The binder covered a mixed surface on its target, a nuclear transport factor 2 family protein from an Acidimicrobiia bacterium. The site comprised one face of a helix rich in small residues, the neighboring loops, and strands bearing aromatic side chains and an arginine.

Target sequence: MTTAERPITESRIREFFDACNAGDVDAIASFFTHDAVYYGSLGPDDDGTAYRGVDEVRAGMAAFLGNYRDAHYSDVSVHVLGDRGFATWTFSGVPPSGEPFRYRGVDILEFAGNLIKKKDAFRKERTEPTGR

The starting design was a 75-residue minibinder: QNPYAKISPNVSEDLARKLIQPNLDEIQYFIGKVPVSEELIDKAVEYWKENGGITAEQLYELAMEYVEEKEREAQ

Backbone model:
């Protein structure tokens, strides 16, 4: 039995967020199926910006995290039921403007074995751009 | 900690555009006055072509220059 044939676990998904926090884009990509899709939480379409296939997913995740110094997922809560699940989190970092930020969000997930087939990201809308 | 990422010159133009769009959307999300227009995206893609890639910091600088230009045009 290969790793991809085992069911996904909450621990496995926490390892994914650990890879994100390490900025390890190759490790991040290793959590996805070859044909995975990642929908960003921002973008021009109903699904945001869509990255299709593991190579585009790798590039999209790297670009997102790379907008920030100290990009970090905290307060991660993971829930798995069969081949579906979700993770809620707080995301924080320092964008090029220099002002630290944080926001809350959720990933809606689909799995194939212990790999991610779909990662659909949503974030809280901010109605006031600064928190001053 | 992690430096700002560079959008690589070694990807296709289509992928570079897909990576530039959400980086500009991140800036708009926090600042709230960046018109993420096709014109701005085209300027960023042109920079990416001419300079061997583009970083989030360079995108931020381009976005702020663009906002200043549009504000001057509105006066």
């Amino acid at each position: 039995m290969t790793t991809a044939e085992r069911p996904i676990t909450e621990s496995r998904i926490r390892e994914f967020f650990d890879a994100c926090n390490a900025g390890d884009v190759d490790a991040i990509a290793s959590f996805f199926t070859h044909d995975a899709v990642y929908y960003g939480s921002l973008g021009p379409d109903d699904d945001g910006t869509a990255y299709r296939g593991v190579d585009e997913v790798r590039a999209g995740m790297a670009a997102f995290l790379g907008n920030y110094r100290d990009a970090h997922y905290s307060d991660v809560s993971v829930h798995v039921l069969g081949d579906r699940g979700f993770a809620t989190w707080t995301f924080s970092g320092v964008p090029p403007s220099g002002e630290p930020f944080r926001y809350r969000g959720v990933d809606i997930l689909e799995f194939a074995g212990n790999l991610i087939k779909k990662k659909d990201a949503f974030r809280k809308e901010r109605t006031e751009p600064t928190g001053r | 900690q992690n430096p700002y990422a560079k959008i690589s010159p070694n990807v296709s133009e289509d992928l570079a555009r897909k990576l530039i769009q959400p980086n500009l959307d991140e800036i708009q999300y926090f600042i709230g006055k960046v018109p993420v227009s096709e014109e701005l995206i085209d300027k960023a893609v042109e920079y990416w072509k001419e300079n061997g890639g583009i970083t989030a910091e360079q995108l931020y600088e381009l976005a702020m220059e663009y906002v200043e230009e549009k504000e001057r045009e509105a006066q």

Its first helix supplied most of the interface, with further contacts from the N-terminal loop and third helix. All structures and outcomes described here were computed from models of the interface, and none was measured. Substitutions refer to the binder, and each variant was compared with the template, meaning the best design up to that point.

## Variant 1: Q1Y+E26F

Q1Y+E26F was predicted to bind worse than the starting design. The binder's terminal Q1 had no stable contact, but E26, in the first helix, lay against target L42, F64 and N67, hydrogen-bonded to Y68 and formed a salt bridge with R123. Phenylalanine can make neither polar interaction, a plausible cost, although the variant could not be placed reliably on the target.

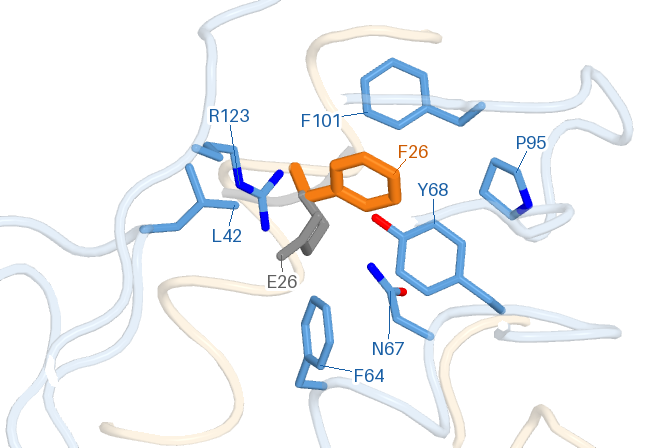
E26F beside target L42, F64, N67, Y68, P95, F101 and R123, with the old side chain gray, the new one orange and target residues blue. Here and below, any dashes link polar atoms that lie close in one sampled model; the text counts only contacts that most of the models share.

## Variant 2: E26Y+F30Y

Predicted binding was worse with E26Y+F30Y. Of the glutamate's target partners, binder Y26 kept only L42. One turn along, binder F30 had rested on target Y68 and F101, whereas Y30 merely grazed target S97. Binder Y29 also lost its packing, suggesting that the larger side chains unsettled this end of the helix.

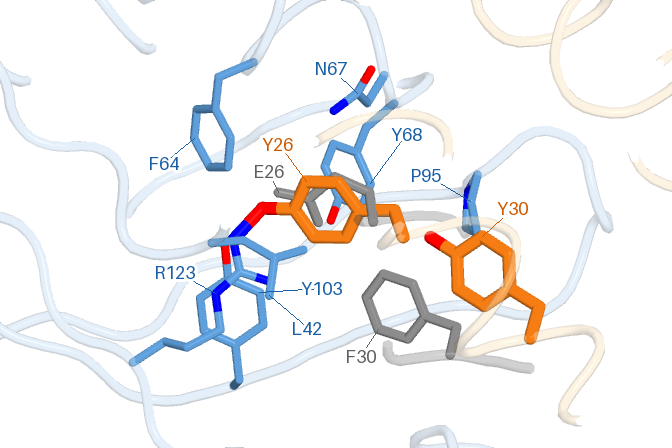
E26Y+F30Y with target L42, F64, N67, Y68, P95, Y103 and R123.

## Variant 3: L19D+E26Q

L19D+E26Q was predicted to bind far worse, and its pose was uncertain. In the template's first helix, L19 covered target Y51, A59 and A63, a largely nonpolar patch where burying aspartate should be costly. Glutamine at binder position 26 also lacked the charge that had paired with target R123. Either change could have been responsible.

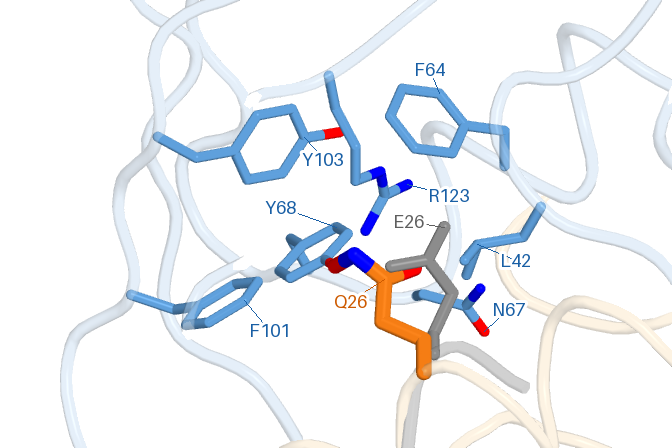
E26Q among target L42, F64, N67, Y68, F101, Y103 and R123.

## Variant 4: N10D+Q21E

With N10D+Q21E, the design was predicted to bind worse. Binder N10 lay in a loop without a lasting target contact, and Q21, in the first helix, touched target P44. Both substitutions added negative charge with little change in shape. No dependable pose emerged, and the old contacts did not explain the decline.

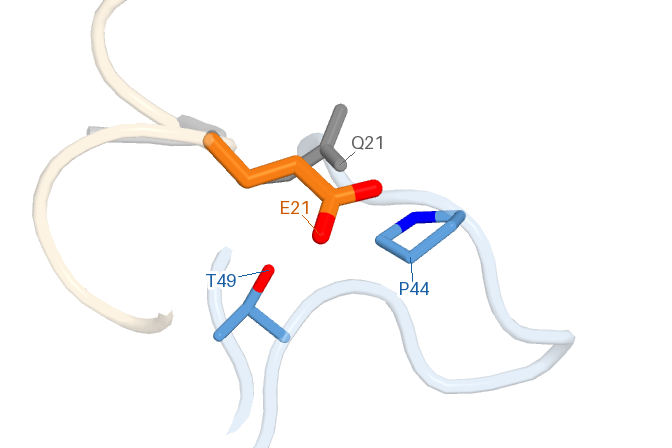
Q21E near target P44 and T49.

## Variant 5: L19I+E26A

The L19I+E26A variant was predicted to bind worse. Binder I19 still met target A59 and A63 but no longer reached Y51, while binder A26 gave up the bonds to target Y68 and R123. New contacts elsewhere, including binder K18 against target T49, apparently did not compensate.

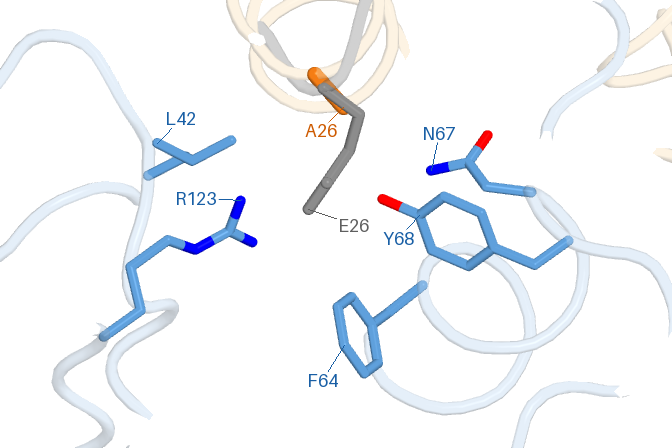
E26A with target L42, F64, N67, Y68 and R123.

## Variant 6: L15N+L19N

L15N+L19N made predicted binding far worse. These binder leucines sat a turn apart, with L15 against target E56 and L19 on target Y51, A59 and A63. The asparagines could not be positioned with confidence, but exchanging both leucines for polar amides probably removed a hydrophobic anchor.

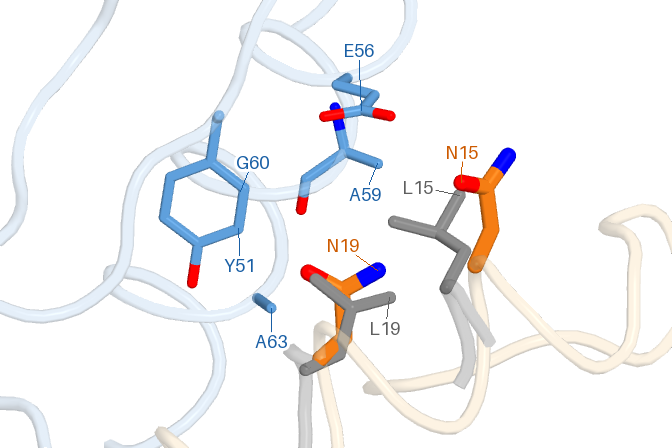
L15N+L19N facing target Y51, E56, A59, G60 and A63.

## Variant 7: Y29E+A56Y

Y29E+A56Y was predicted to bind far worse. Binder Y29 had lain against target L42, Y103, R123 and R126 and hydrogen-bonded to the K124 backbone. Binder A56, in the third helix, had touched target N67. The new charge or the added bulk may have been at fault, but the pose was too uncertain to tell.

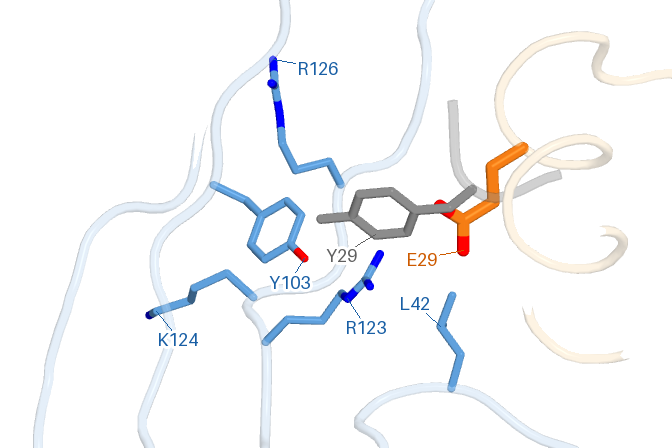
Y29E beside target L42, Y103, R123, K124 and R126.

## Variant 8: L15Y+Q21Y

The prediction for L15Y+Q21Y was worse binding, so the starting design remained the template. The original side chains had met target E56 and P44, respectively. Aromatic rings may have fitted poorly at one or both places, though there was no reliable pose to support this.

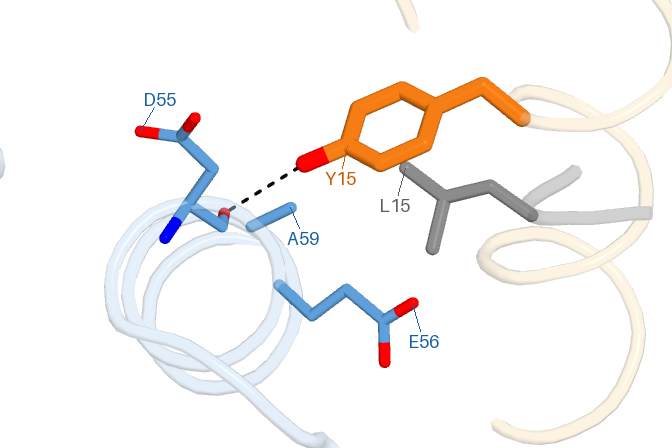
L15Y near target D55, E56 and A59.

## Variant 9: D25Y+I31V

D25Y+I31V was predicted to bind better and became the template. In the binder's first helix, D25 had touched only target L42, whereas Y25 extended over G43 too. Binder N23 also gained contact with target A63. At binder loop position 31, one glancing contact replaced another, target S97 for P129. A ring plausibly suited the target's leucine and glycine better than a carboxylate did, although the substitutions were not tested separately.

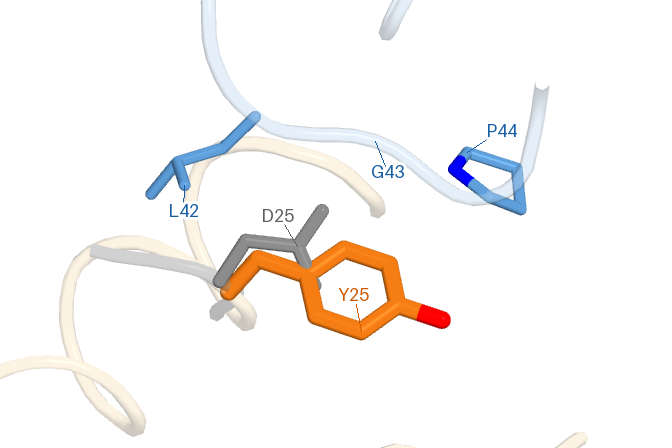
D25Y beside target L42, G43 and P44.

## Variant 10: A5E+Y29A

A5E+Y29A left predicted binding essentially unchanged and was not kept. Binder position 5, in the N-terminal loop, lost its backbone hydrogen bond with target G66. Binder A29 touched target F101 in place of the tyrosine's contacts with Y103, R123 and R126. Added packing, of binder K18 on target T49 and Y51 and binder E26 on target Y68, may have offset these losses.

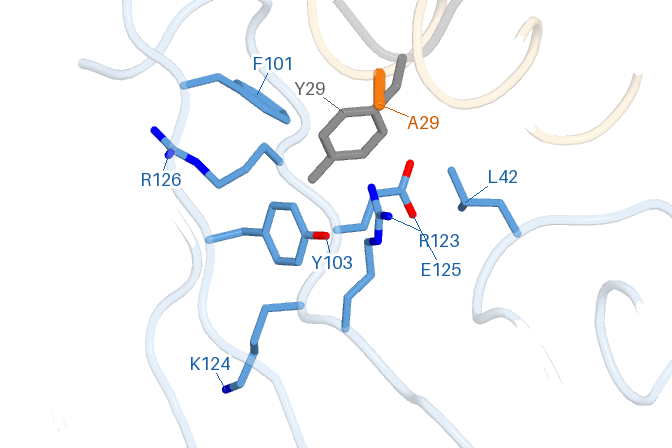
Y29A with target L42, F101, Y103, R123, K124, E125 and R126.

## Variant 11: P22L+Y60I

The design carrying P22L+Y60I was predicted to bind far worse. In the binder's first helix, P22 had touched target T49, while L22 reached target A63 and F64. In the third helix, I60 retained the tyrosine's contacts with target P96 and S97. Binder N23 lost target A63 and binder Y29 lost target Y103, so crowding was possible, but the contacts did not account for so large a drop.

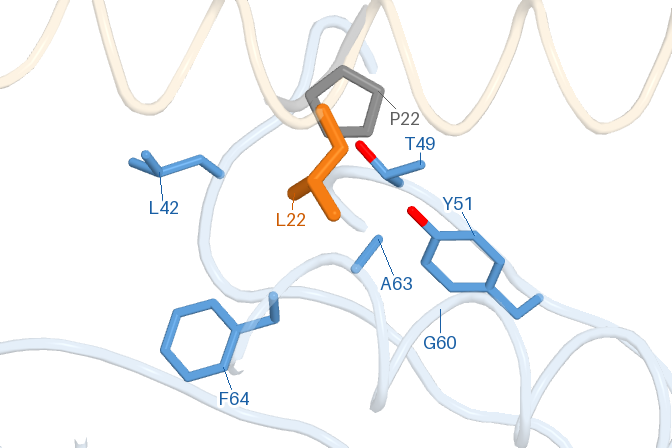
P22L among target L42, T49, Y51, G60, A63 and F64.

## Variant 12: P22G+A56M

P22G+A56M was predicted to bind better, and both substitutions entered the template. Binder G22 only brushed target T49 and Y51, but binder K18 now packed against both, perhaps because glycine let the helix settle differently. Binder M56 reached target G66 as well as N67, while binder Y4 left target N67, Y68 and R69. Neither substitution could be credited alone.

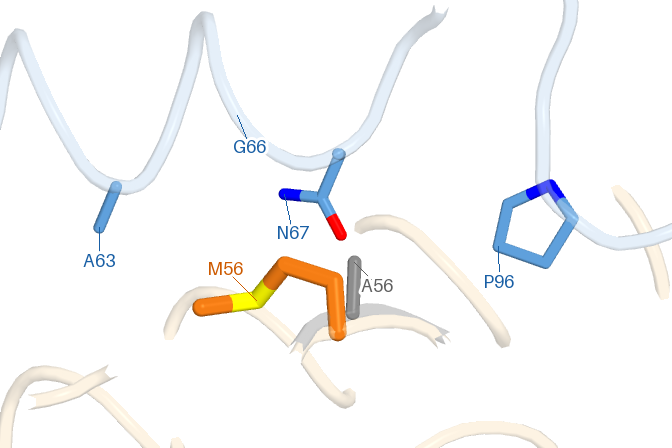
A56M near target A63, G66, N67 and P96.

## Variant 13: Y4L+M56A

Y4L+M56A gave better predicted binding and was carried forward. In the binder's N-terminal loop, Y4 had been resting on target V25 and A62. L4 met target G23, V25 and L65, a nonpolar patch likely to suit an aliphatic side chain. Binder N2 and N23 gained hydrogen bonds to the backbones of target G66 and A63, respectively, though N23 lost its bond to target N67. The restored binder A56 touched only target N67, so methionine was not needed in this setting.

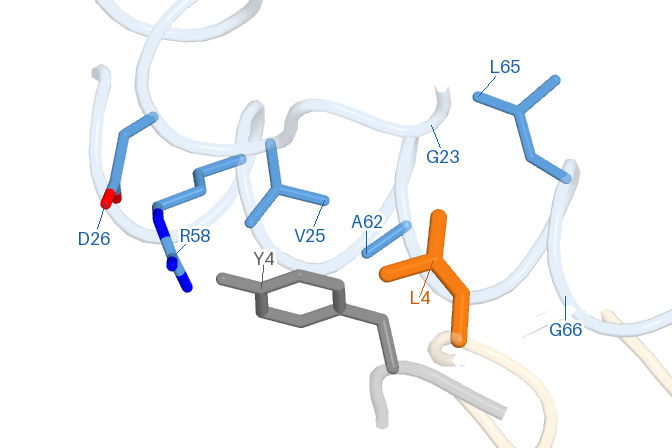
Y4L with target G23, V25, D26, R58, A62, L65 and G66.

## Variant 14: L4I+A5W

L4I+A5W was predicted to bind worse. Binder W5 found target A63 and G66, but binder I4 made no lasting contact, and binder N2 lost its hydrogen bonds to the target backbone at G66 and Y68. Isoleucine's branching near the backbone, tryptophan's bulk, or both may have displaced the loop.

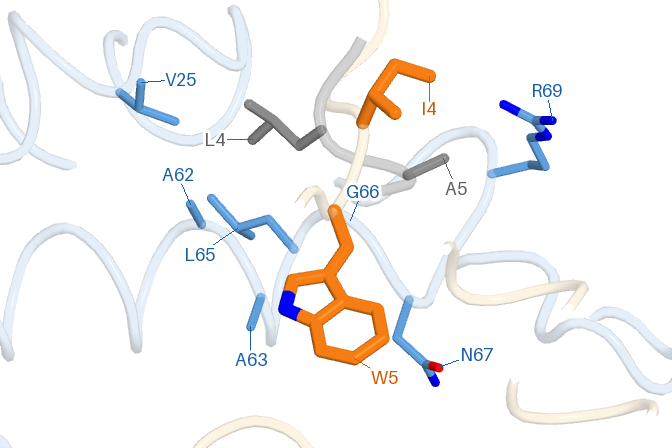
L4I+A5W beside target V25, A62, A63, L65, G66, N67 and R69.

## Variant 15: Q21L+E26Y

Predicted binding became far worse with Q21L+E26Y. Binder L21 packed more fully on target P44 than the glutamine had. Binder Y26 lay against target L42, F64 and N67, but the hydrogen bond to Y68 and salt bridge with R123 were gone. Binder L19 and Y25 also lost packing. The new nonpolar contacts seemed a poor exchange for these interactions.

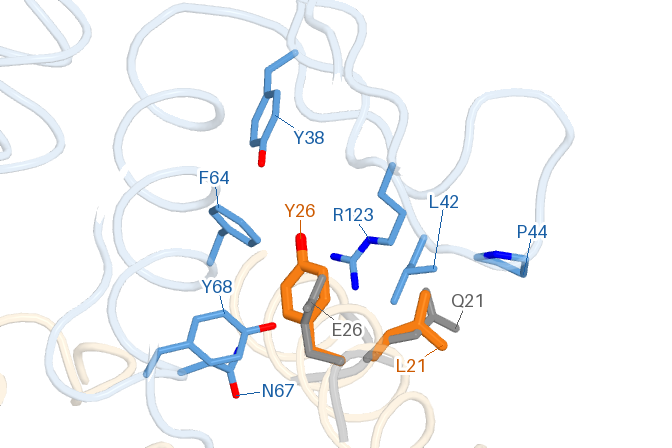
Q21L+E26Y with target Y38, L42, P44, F64, N67, Y68 and R123.

## Variant 16: A5G+L15Y

A5G+L15Y was predicted to bind far worse. Binder G5 only skimmed the target, while binder Y15 packed against target E56 and A59 and hydrogen-bonded to the D55 and E56 backbones. Despite other gains, binder L19 lost target A63, and binder N23 and A56 lost their packing on target N67. The ring may have shifted the helix, or glycine may have loosened the loop.

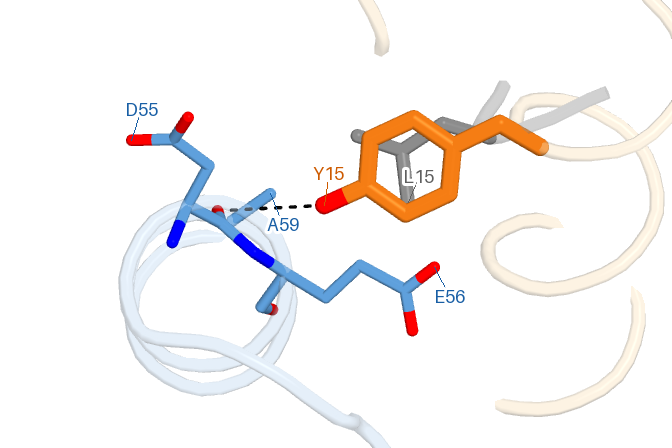
L15Y alongside target D55, E56 and A59.

## What the predictions favored

The best design was variant 13, which was predicted to bind far better than the start and had a confidently modelled interface. It carried Y4L+P22G+D25Y+I31V: QNPLAKISPNVSEDLARKLIQGNLYEIQYFVGKVPVSEELIDKAVEYWKENGGITAEQLYELAMEYVEEKEREAQ

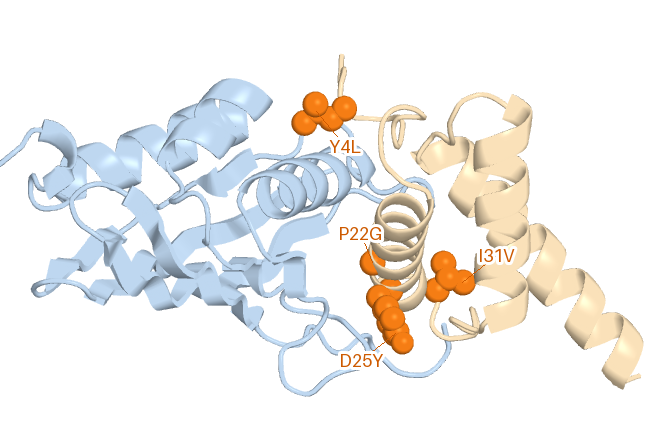
The whole final complex, with the target pale blue, the binder pale orange and side chains that differ from the start as orange spheres.

The predictions favored a binder helix combining nonpolar packing with well-placed charges. Binder L15 and L19 lay along the target helix, K18 formed a salt bridge with target E56, and binder E26 engaged target Y68 and R123. Every variant that replaced binder L15, L19 or E26 was predicted to bind worse, although each carried two substitutions.

Around this core, the favored binder had glycine at 22, tyrosine at 25 over target L42, G43 and P44, and phenylalanine at 30 against target Y68, P95 and F101. Leucine at binder position 4 reached target V25 and L65, with binder N2 bonding to the nearby target backbone. Binder position 29 tolerated alanine in one pairing, and position 56 accommodated alanine or methionine.

The predictions argued against polar residues at binder position 19, asparagine or tyrosine at 15, and loss of the carboxylate at 26. Variants with added bulk at binder position 5 or 22 also fared worse: a larger side chain often made contacts of its own while others disappeared across the interface.